Mutations in a minibinder against a Desulfovibrionaceae methyltransferase

A loop tryptophan was the most distinctive residue of this site on the methylated-DNA-protein-cysteine methyltransferase from Desulfovibrionaceae. It shared the surface with leucines, an isoleucine and charged side chains of both signs. None of the binders described here was made or tested, and both their structures and their binding effects were predicted.

Target sequence: MPRFRSLKTQLRALLASAEWEKHLDDIVALPGKGAVGPLLSFLLLGGEAKWRAVVALGRVVARIADANMEDARIIMRRLMWHMNEESGNIGWGIPEAFGEILACHPRLADEYHRILVSYVRETGKDDNYCDHAPLRRGVYWAIGRLAQERPHLPGFVETAVPALLAGLADCDLPARGTAAWSLGVLAAPGALPALRELRTCDAPVEHFERGRVLLCTVGELAQCAAQRIETQCLPPTGNATPDADAKGTAA

Starting minibinder, 68 residues: MELSEKERKRAEREELRAKIVELMKKQAAATPTPEGYKAFLKSLTPEEKKLRKKFPWLFFDEGDEEDD

Folding the sequences together gives this model.
């Protein structure tokens, strides 16, 4: 029977508030590991509740890791169990939380980034590939989120880029959009042909960036990713513009 | 695994997830009061009771006491 002033009830109210980002400091300051269970349970609610819980989990587990790294490893093993097919694979939001935690904590990123990428790498018999599209969609996002903070992790780009490229042809249309966004973050020029082909795809994608839930199309995410890669990886075309629409390097 | 089996398995998981999310929402709506929570427990079908037992981490916290 739930306690009516339980931590779960308090956390739900804090994350539902218009001032939820200010409340993150209060949530992170809570002692111990008690916030982890409630936050994990909010992931299945979807929408803003899910994504705010993802952000909170990154901060909370990073704080736990700073105090006792083994406690954080136990939490990471719990996330990996939820990615296991035998768990029922109903953990929508688990891979997003996985990625946010790695983005927030460099030692956890060092230890677990290969496992994260393994969920979208098809390597044959006994691989770790996630067959359930909603979870795979979250893994693609998580890879992009990790790349924002730690693009130089050993072996990360080399394994993530081929997996994300395969994701541009995923049978799940929203997964294509999420993989496209992550290829833009990784600045992978080999993705440009496939990204350009996706620009006309009107399939909706729920995307999360900069504290906001955004409803995009696959085509919009692919176009933005292509533009990002072109700006970072290709030299300017030589146009000099007086209207300052290009702040690129004049190499 | 054959393509039709993968499609069937995906549909089953999506249906299961929808049932679980709906049950989580019902519990959350009832939780503010002990009276609402007790009525919620009485409303549970056998299937919903099994779901709560199979996925206890979604319905119970460390500080929760056992249901009556």
């Amino acid at each position: 029977m739930p306690r009516f002033r339980s931590l779960k009830t308090q956390l739900r109210a804090l994350l539902a508030s218009a001032e939820w980002e200010k409340h993150l400091d209060d949530i992170v300051a809570l002692p111990g590991k008690g916030a982890v269970g409630p936050l994990l349970s909010f992931l299945l609610l979807g929408g803003e509740a899910k994504w705010r819980a993802v952000v909170a989990l990154g901060r909370v587990v990073a704080r736990i890791a700073d105090a006792n790294m083994e406690d954080a490893r136990i939490i990471m093993r719990r996330l990996m169990w939820h990615m296991n097919e035998e768990s029922g694979n109903i953990g929508w939001g688990i891979p997003e939380a996985f990625g946010e935690i790695l983005a927030c904590h460099p030692r956890l990123a060092d230890e677990y980034h290969r496992i994260l990428v393994s969920y979208v790498r098809e390597t044959g018999k006994d691989d770790n590939y996630c067959d359930h599209a909603p979870l795979r969609r979250g893994v693609y996002w998580a890879i992009g989120r990790l790349a924002q903070e730690r693009p130089h992790l050993p072996g990360f780009v080399e394994t993530a880029v081929p997996a994300l490229l395969a994701g541009l042809a995923d049978c799940d249309l929203p997964a294509r959009g999420t993989a496209a966004w992550s290829l833009g973050v990784l600045a992978a020029p080999g993705a440009l042909p496939a990204l350009r082909e996706l620009r006309t795809c009107d399939a909706p994608v729920e995307h999360f960036e900069r504290g906001r839930v955004l409803l995009c199309t696959v085509g919009e995410l692919a176009q933005c990713a292509a533009q990002r890669i072109e700006t970072q990886c290709l030299p300017p075309t030589g146009n000099a513009t007086p209207d300052a629409d290009a702040k690129g390097t004049a190499a | 695994m054959e393509l039709s089996e993968k499609e069937r398995k995906r549909a089953e998981r999506e249906e299961l997830r929808a049932k679980i999310v709906e049950l989580m929402k019902k519990q959350a709506a009832a939780t503010p009061t002990p009276e609402g929570y007790k009525a919620f427990l009485k409303s549970l079908t056998p299937e919903e009771k099994k779901l709560r037992k199979k996925f206890p981490w979604l319905f119970f916290d460390e500080g929760d006491e056992e249901d009556d």

In the starting design, the binder's first helix laid Leu16, Arg17, Ile20, Val21 and Met24 across the target's Ile90, Trp92, Leu44 and Leu45. Earlier in that helix, Lys9 and Arg13 formed salt bridges with target Glu85, and Arg10 with target Asp172. The binder's tail loop set Phe55, Trp57 and Leu58 against the target as well.

The Asp64Ala variant did essentially nothing to predicted binding relative to the starting design. The tail aspartate had rested against target Pro2, and alanine found no lasting partner, which suggested that the contact was worth little. The starting design remained the running best.

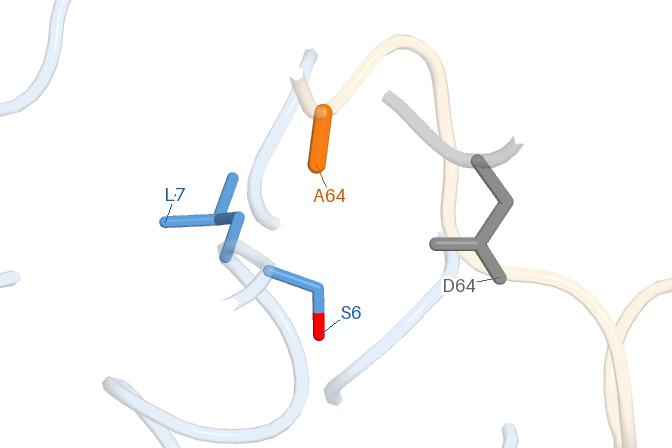
Asp64Ala near target Ser6 and Leu7, with the old binder laid onto the new pose, the old side chain gray, the new one orange and target residues blue. Throughout, dashed lines are the polar contacts of just the one model drawn; the discussion ignores those that don't recur across predictions.

The Ala28Glu mutation seemed to help predicted binding. Alanine, in the first helix, had made no steady contact, whereas glutamate lay against target Arg12 and formed a salt bridge with it. The added reach and complementary charge probably accounted for the gain, though binder Asp61 also picked up a hydrogen bond to target Ser6. This design became the running best.

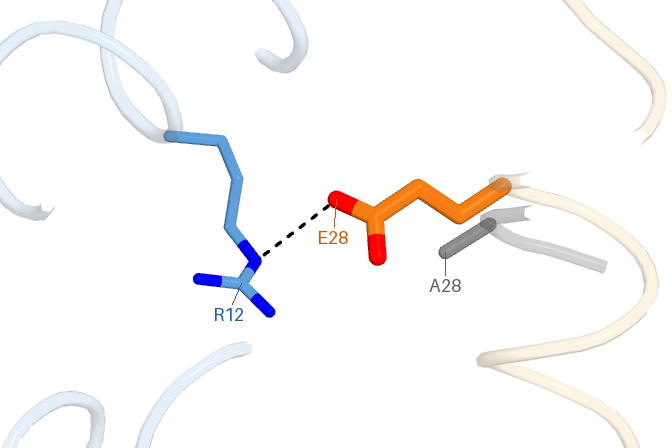
Ala28Glu beside target Arg12.

Put simply, Tyr37Leu was expected to leave the binder sticking about as tightly as before. This second-helix tyrosine had touched target Met1 and Pro2 at the start, but had no regular partner in the running best, and neither did leucine. Binder Lys9 lost its salt bridge to target Glu85 at no evident cost. The mutation was not kept.

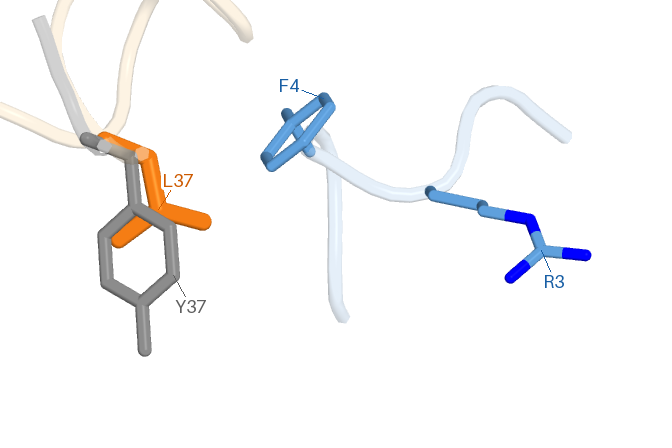
Tyr37Leu with target Arg3 and Phe4.

Trp57Phe seemed to diminish computed affinity and was dropped. Like the tail tryptophan, phenylalanine leaned on target His82, and it also reached Leu40, but the binder shifted and its Asp61 lost the hydrogen bond to target Ser6. The larger indole ring, which can also donate a hydrogen bond, may have seated the tail better.

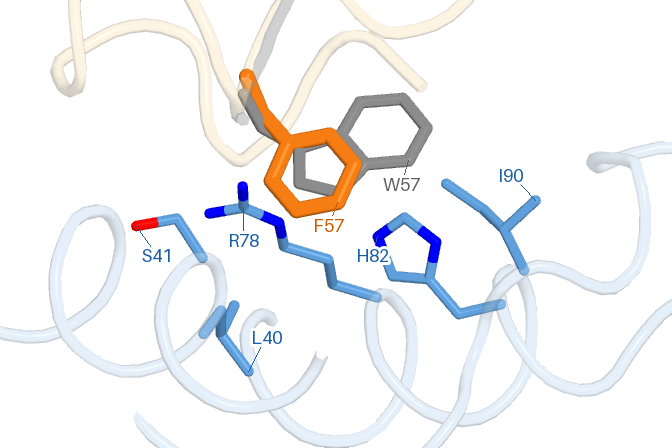
Trp57Phe among target Leu40, Ser41, Arg78, His82 and Ile90.

In silico, Met24Leu lowered affinity for the target, so methionine stayed. The contact at this first-helix position moved from target Leu45 to Leu44. Binder Arg10 also lost its salt bridge to target Asp172, and binder Asp61 its bond to target Ser6. Leucine was hydrophobic too, but its branched shape perhaps fitted less easily than the flexible methionine.

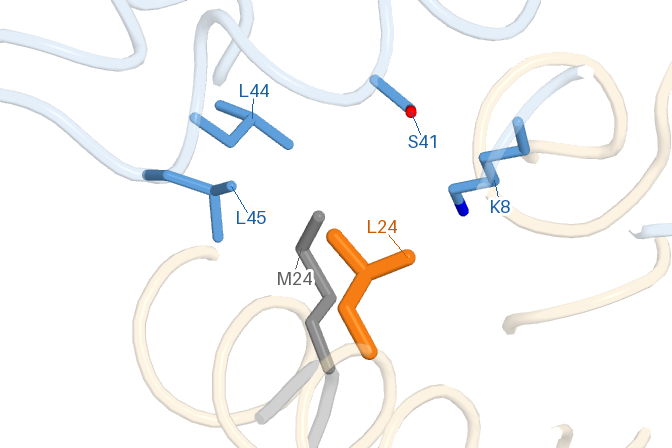
Met24Leu with target Lys8, Ser41, Leu44 and Leu45.

As for Glu14Leu, Arg17Lys and Ile20Glu together, predicted binding suffered badly, and none was kept. The binder could no longer be placed reliably. Its Arg17 had hydrogen-bonded to the backbone of target Leu44 and lain against Trp92, its Glu14 had grazed target Trp92 and Pro134, and its Ile20 had grazed target Leu44 and Ile90. A charge at position 20, facing hydrophobic residues, was one plausible cause, but the mutations could not be separated.

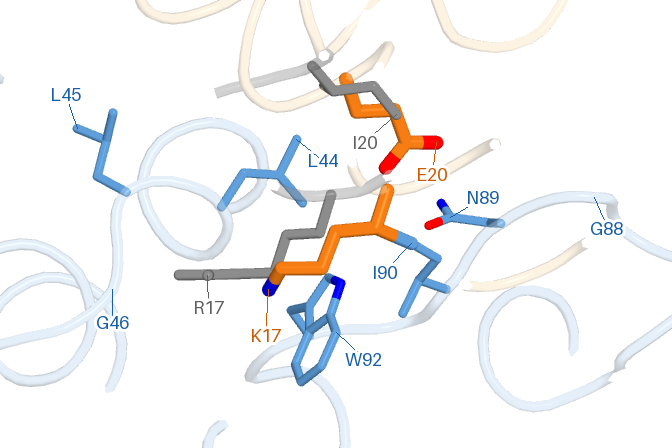
Arg17Lys and Ile20Glu with target residues including Leu44, Ile90 and Trp92.

What the Met24Thr variant did to modelled binding, relative to the running best, was reduce it. Threonine only brushed target Leu45, where methionine had made full contact, and a new contact between binder Trp57 and target Trp81 did not compensate. As with leucine, a shorter, branched side chain appeared to suit this spot less well. Methionine was retained.

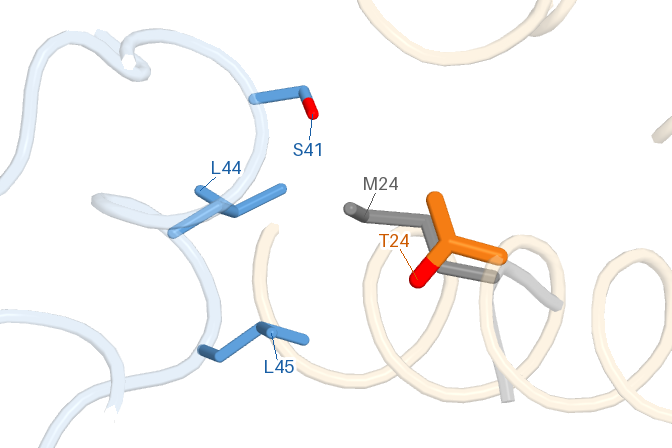
Met24Thr beside target Ser41, Leu44 and Leu45.

The Arg17Tyr mutation seemed to hurt predicted binding and was set aside. Tyrosine preserved the hydrogen bond to the backbone of target Leu44 and the contact with Trp92, and added packing against Leu44 and Ile90. Elsewhere, binder Trp57 met target Asn89, while binder Lys9 parted from target Glu85. The contacts did not readily explain the loss, although arginine's charge or flexibility may have mattered.

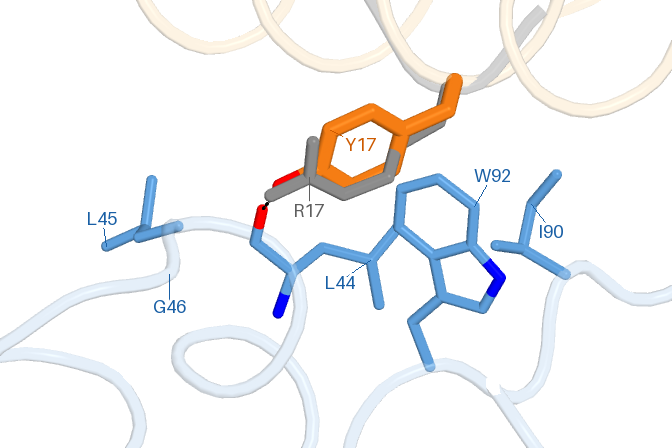
Arg17Tyr among target Leu44, Leu45, Gly46, Ile90 and Trp92.

In short, Tyr37Trp was predicted to make the binder hold on much as before. Where tyrosine had lacked a partner, the larger ring just reached target Met1. Binder Arg10 gained a contact with target His132, and binder Lys9 again lost its salt bridge. Extra bulk here apparently offered little, and the running best was unchanged.

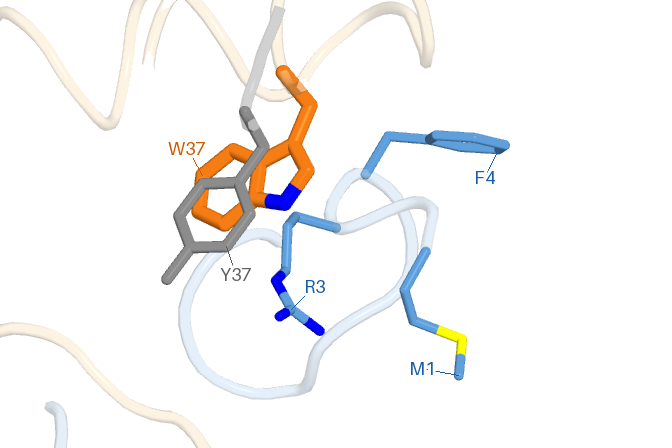
Tyr37Trp with target Met1, Arg3 and Phe4.

Ser4Thr seemed to leave computed affinity intact and was not carried forward. Neither small hydroxyl side chain, early in the first helix, engaged the target. Binder Arg10 and Thr31 gained contacts with target His132 and Phe4, respectively, without a discernible benefit.

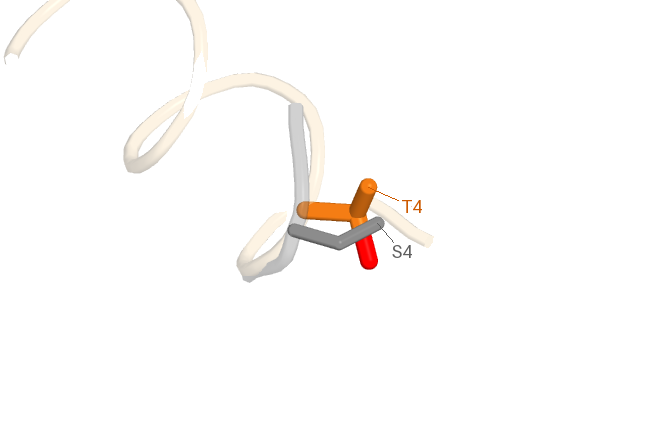
Ser4Thr, with the old binder laid onto the new pose and no target residue close enough to draw.

In silico, combining Arg13Tyr, Thr31Ser and Phe59Ser sharply lowered affinity, and the design was discarded. No dependable bound arrangement emerged. Binder Arg13 had paired with target Glu85 and rested on Asn89 and His132. In the binder's loops, Thr31 had made no steady contact and Phe59 had only skimmed target Lys8. Losing the well-connected arginine was the likeliest cause, though no design isolated it.

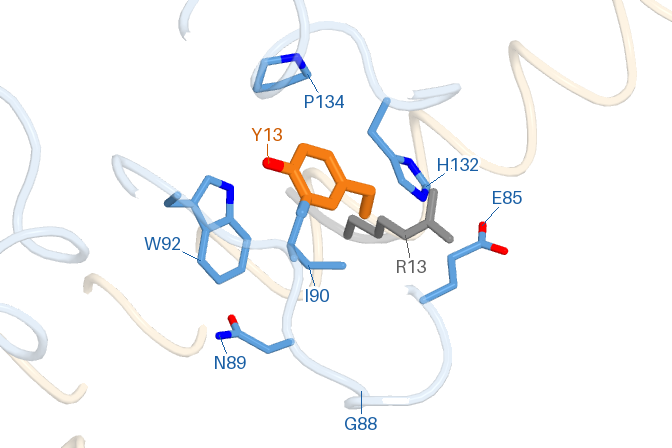
Arg13Tyr with target residues including Glu85, Asn89 and His132.

In the case of Val21Glu, predicted binding suffered severely. The first-helix valine had sat against target Leu44, and with glutamate the binder had no convincing position on the target. Pressing a carboxylate onto a leucine would strip away water without offering a polar partner, which probably explained the result. Valine stayed.

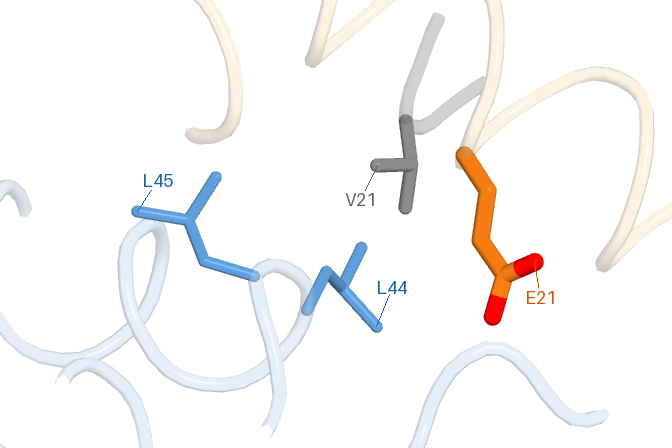
Val21Glu beside target Leu44 and Leu45.

The effect of Arg17Pro on modelled binding, relative to the running best, was to reduce it greatly. Proline still touched target Trp92 but lost the hydrogen bond to the Leu44 backbone. The binder shifted, its Lys9 and Arg10 lost their salt bridges, and its Leu58 left target Leu44. Like tyrosine, proline lacked arginine's charge and flexibility, and it probably distorted the helix too. It was not kept.

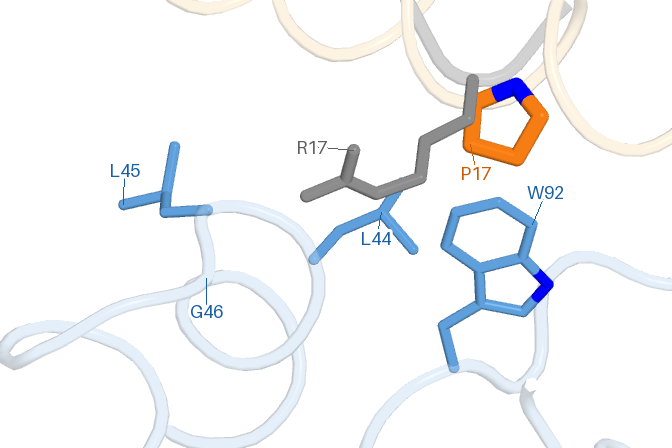
Arg17Pro with target Leu44, Leu45, Gly46 and Trp92.

The combination of Phe60Gly, Gly63Asp and Asp64Gln seemed to help predicted binding. In the tail, positions 60 and 63 had lacked steady partners. Now Gly60 brushed target Phe4 and Asp63 brushed target Arg3, while Gln64 gave up the faint Arg3 contact of Asp64. The binder moved, bringing its Tyr37 onto target Arg5, taking its Met24 off target Leu45 and breaking its Asp61 bond to target Ser6. Such light contacts did not explain the gain, and no single mutation could be credited. All three entered the running best.

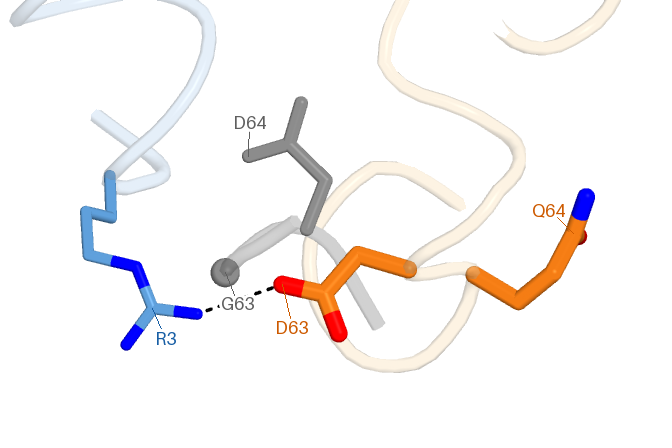
Gly63Asp and Asp64Gln near target Arg3, with the old binder laid onto the new pose.

Put simply, Tyr37Lys was expected to make the binder stick more tightly, and it joined the running best. Tyrosine had lain against target Arg5, whereas lysine had no lasting contact. Elsewhere, binder Arg17 and Met24 settled onto target Leu44, and binder Glu28 gained a backbone hydrogen bond with target Arg5. Binder Leu58 lost its contacts with target Lys8 and Leu44. The benefit was presumably indirect, and since leucine and tryptophan had been tried on an earlier running best, it could not be assigned to charge alone.

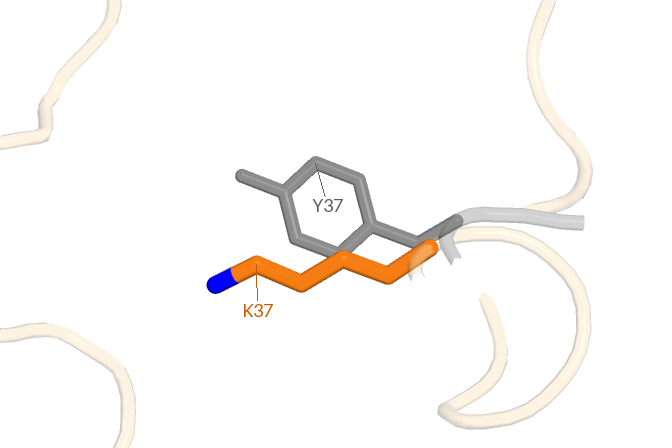
Tyr37Lys, with the old binder laid onto the new pose and no target residue near enough to show.

Together, Glu15Ala, Met24Phe and Asp63Gly seemed to diminish computed affinity greatly, and none was retained. Binder positions 15 and 63 had no steady partners before or after. Phenylalanine kept methionine's contacts with target Ser41 and Leu44 and added Leu45. The binder shifted, and although its Lys25, Trp57 and Leu58 gained contacts, its Arg10 left target His132, Pro134 and the like-charged Arg137. A rigid ring at position 24 may have displaced the helix, in keeping with a preference for methionine's flexibility, but the other mutations could have contributed.

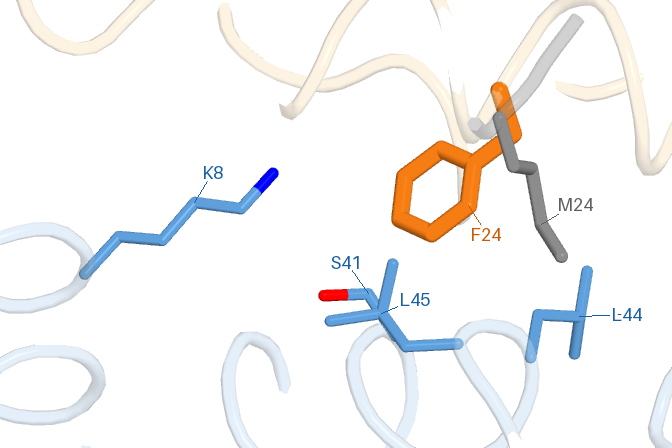
Met24Phe with target Lys8, Ser41, Leu44 and Leu45, the old binder laid onto the new pose.

In silico, Glu62Tyr lowered affinity steeply and was not adopted. The tail glutamate had formed a salt bridge with target Arg78, and the neutral tyrosine found no partner. Binder Pro32 also came off target Arg5, while binder Trp57 gained a contact with target Leu40. The charge pair had probably helped to anchor the tail.

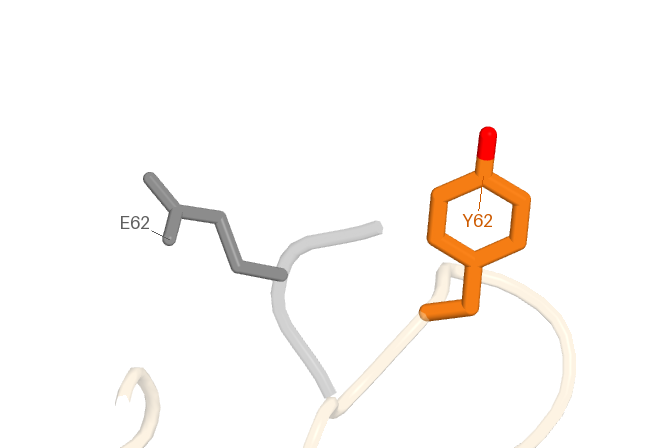
Glu62Tyr, with the old binder laid onto the new pose and no target residue close enough to draw.

The best design overall carried Ala28Glu, Tyr37Lys, Phe60Gly, Gly63Asp and Asp64Gln. It was predicted to bind far better than the starting design, and its interface was modelled with confidence.

Final sequence: MELSEKERKRAEREELRAKIVELMKKQEAATPTPEGKKAFLKSLTPEEKKLRKKFPWLFGDEDQEEDD

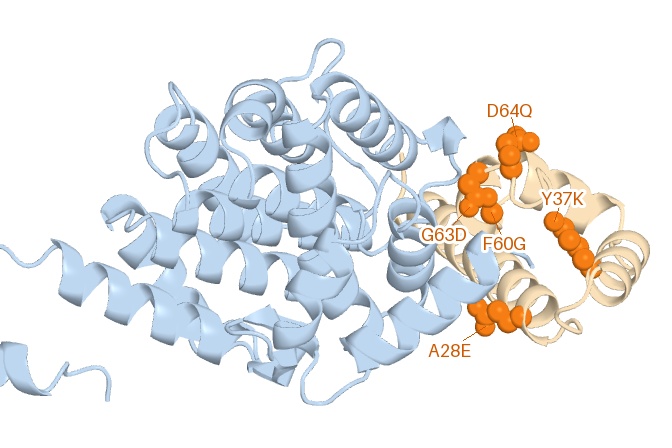
The whole final complex, with the target pale blue, the binder pale orange and side chains that differ from the start as orange spheres.

The predictions favored a helix that covered the target's Leu44, Ile90 and Trp92. On the binder, that meant hydrophobic side chains at positions 16, 20 and 21, a flexible methionine at 24, and an arginine at 17 that lay on all three target residues while hydrogen-bonding to the Leu44 backbone. Of these, positions 17, 21 and 24 were probed singly. Polar contacts flanked the patch: binder Arg13 ended up hydrogen-bonded to target Asn89 and His132, and binder Glu28 paired with target Lys8 and Arg12. In the tail, the predictions favored tryptophan at 57, against target Arg78, Trp81 and His82, and glutamate at 62, paired with Arg78. Lysine at 37 and the combined mutations at 60, 63 and 64 were also favored, for less clear reasons.

The predictions disfavored a carboxylate facing target Leu44, branched replacements for binder Met24, tyrosine or proline in place of Arg17, a smaller ring at 57 and loss of the acid at 62. Added contacts alone were a poor guide, since several designs gained them while their predicted binding fell.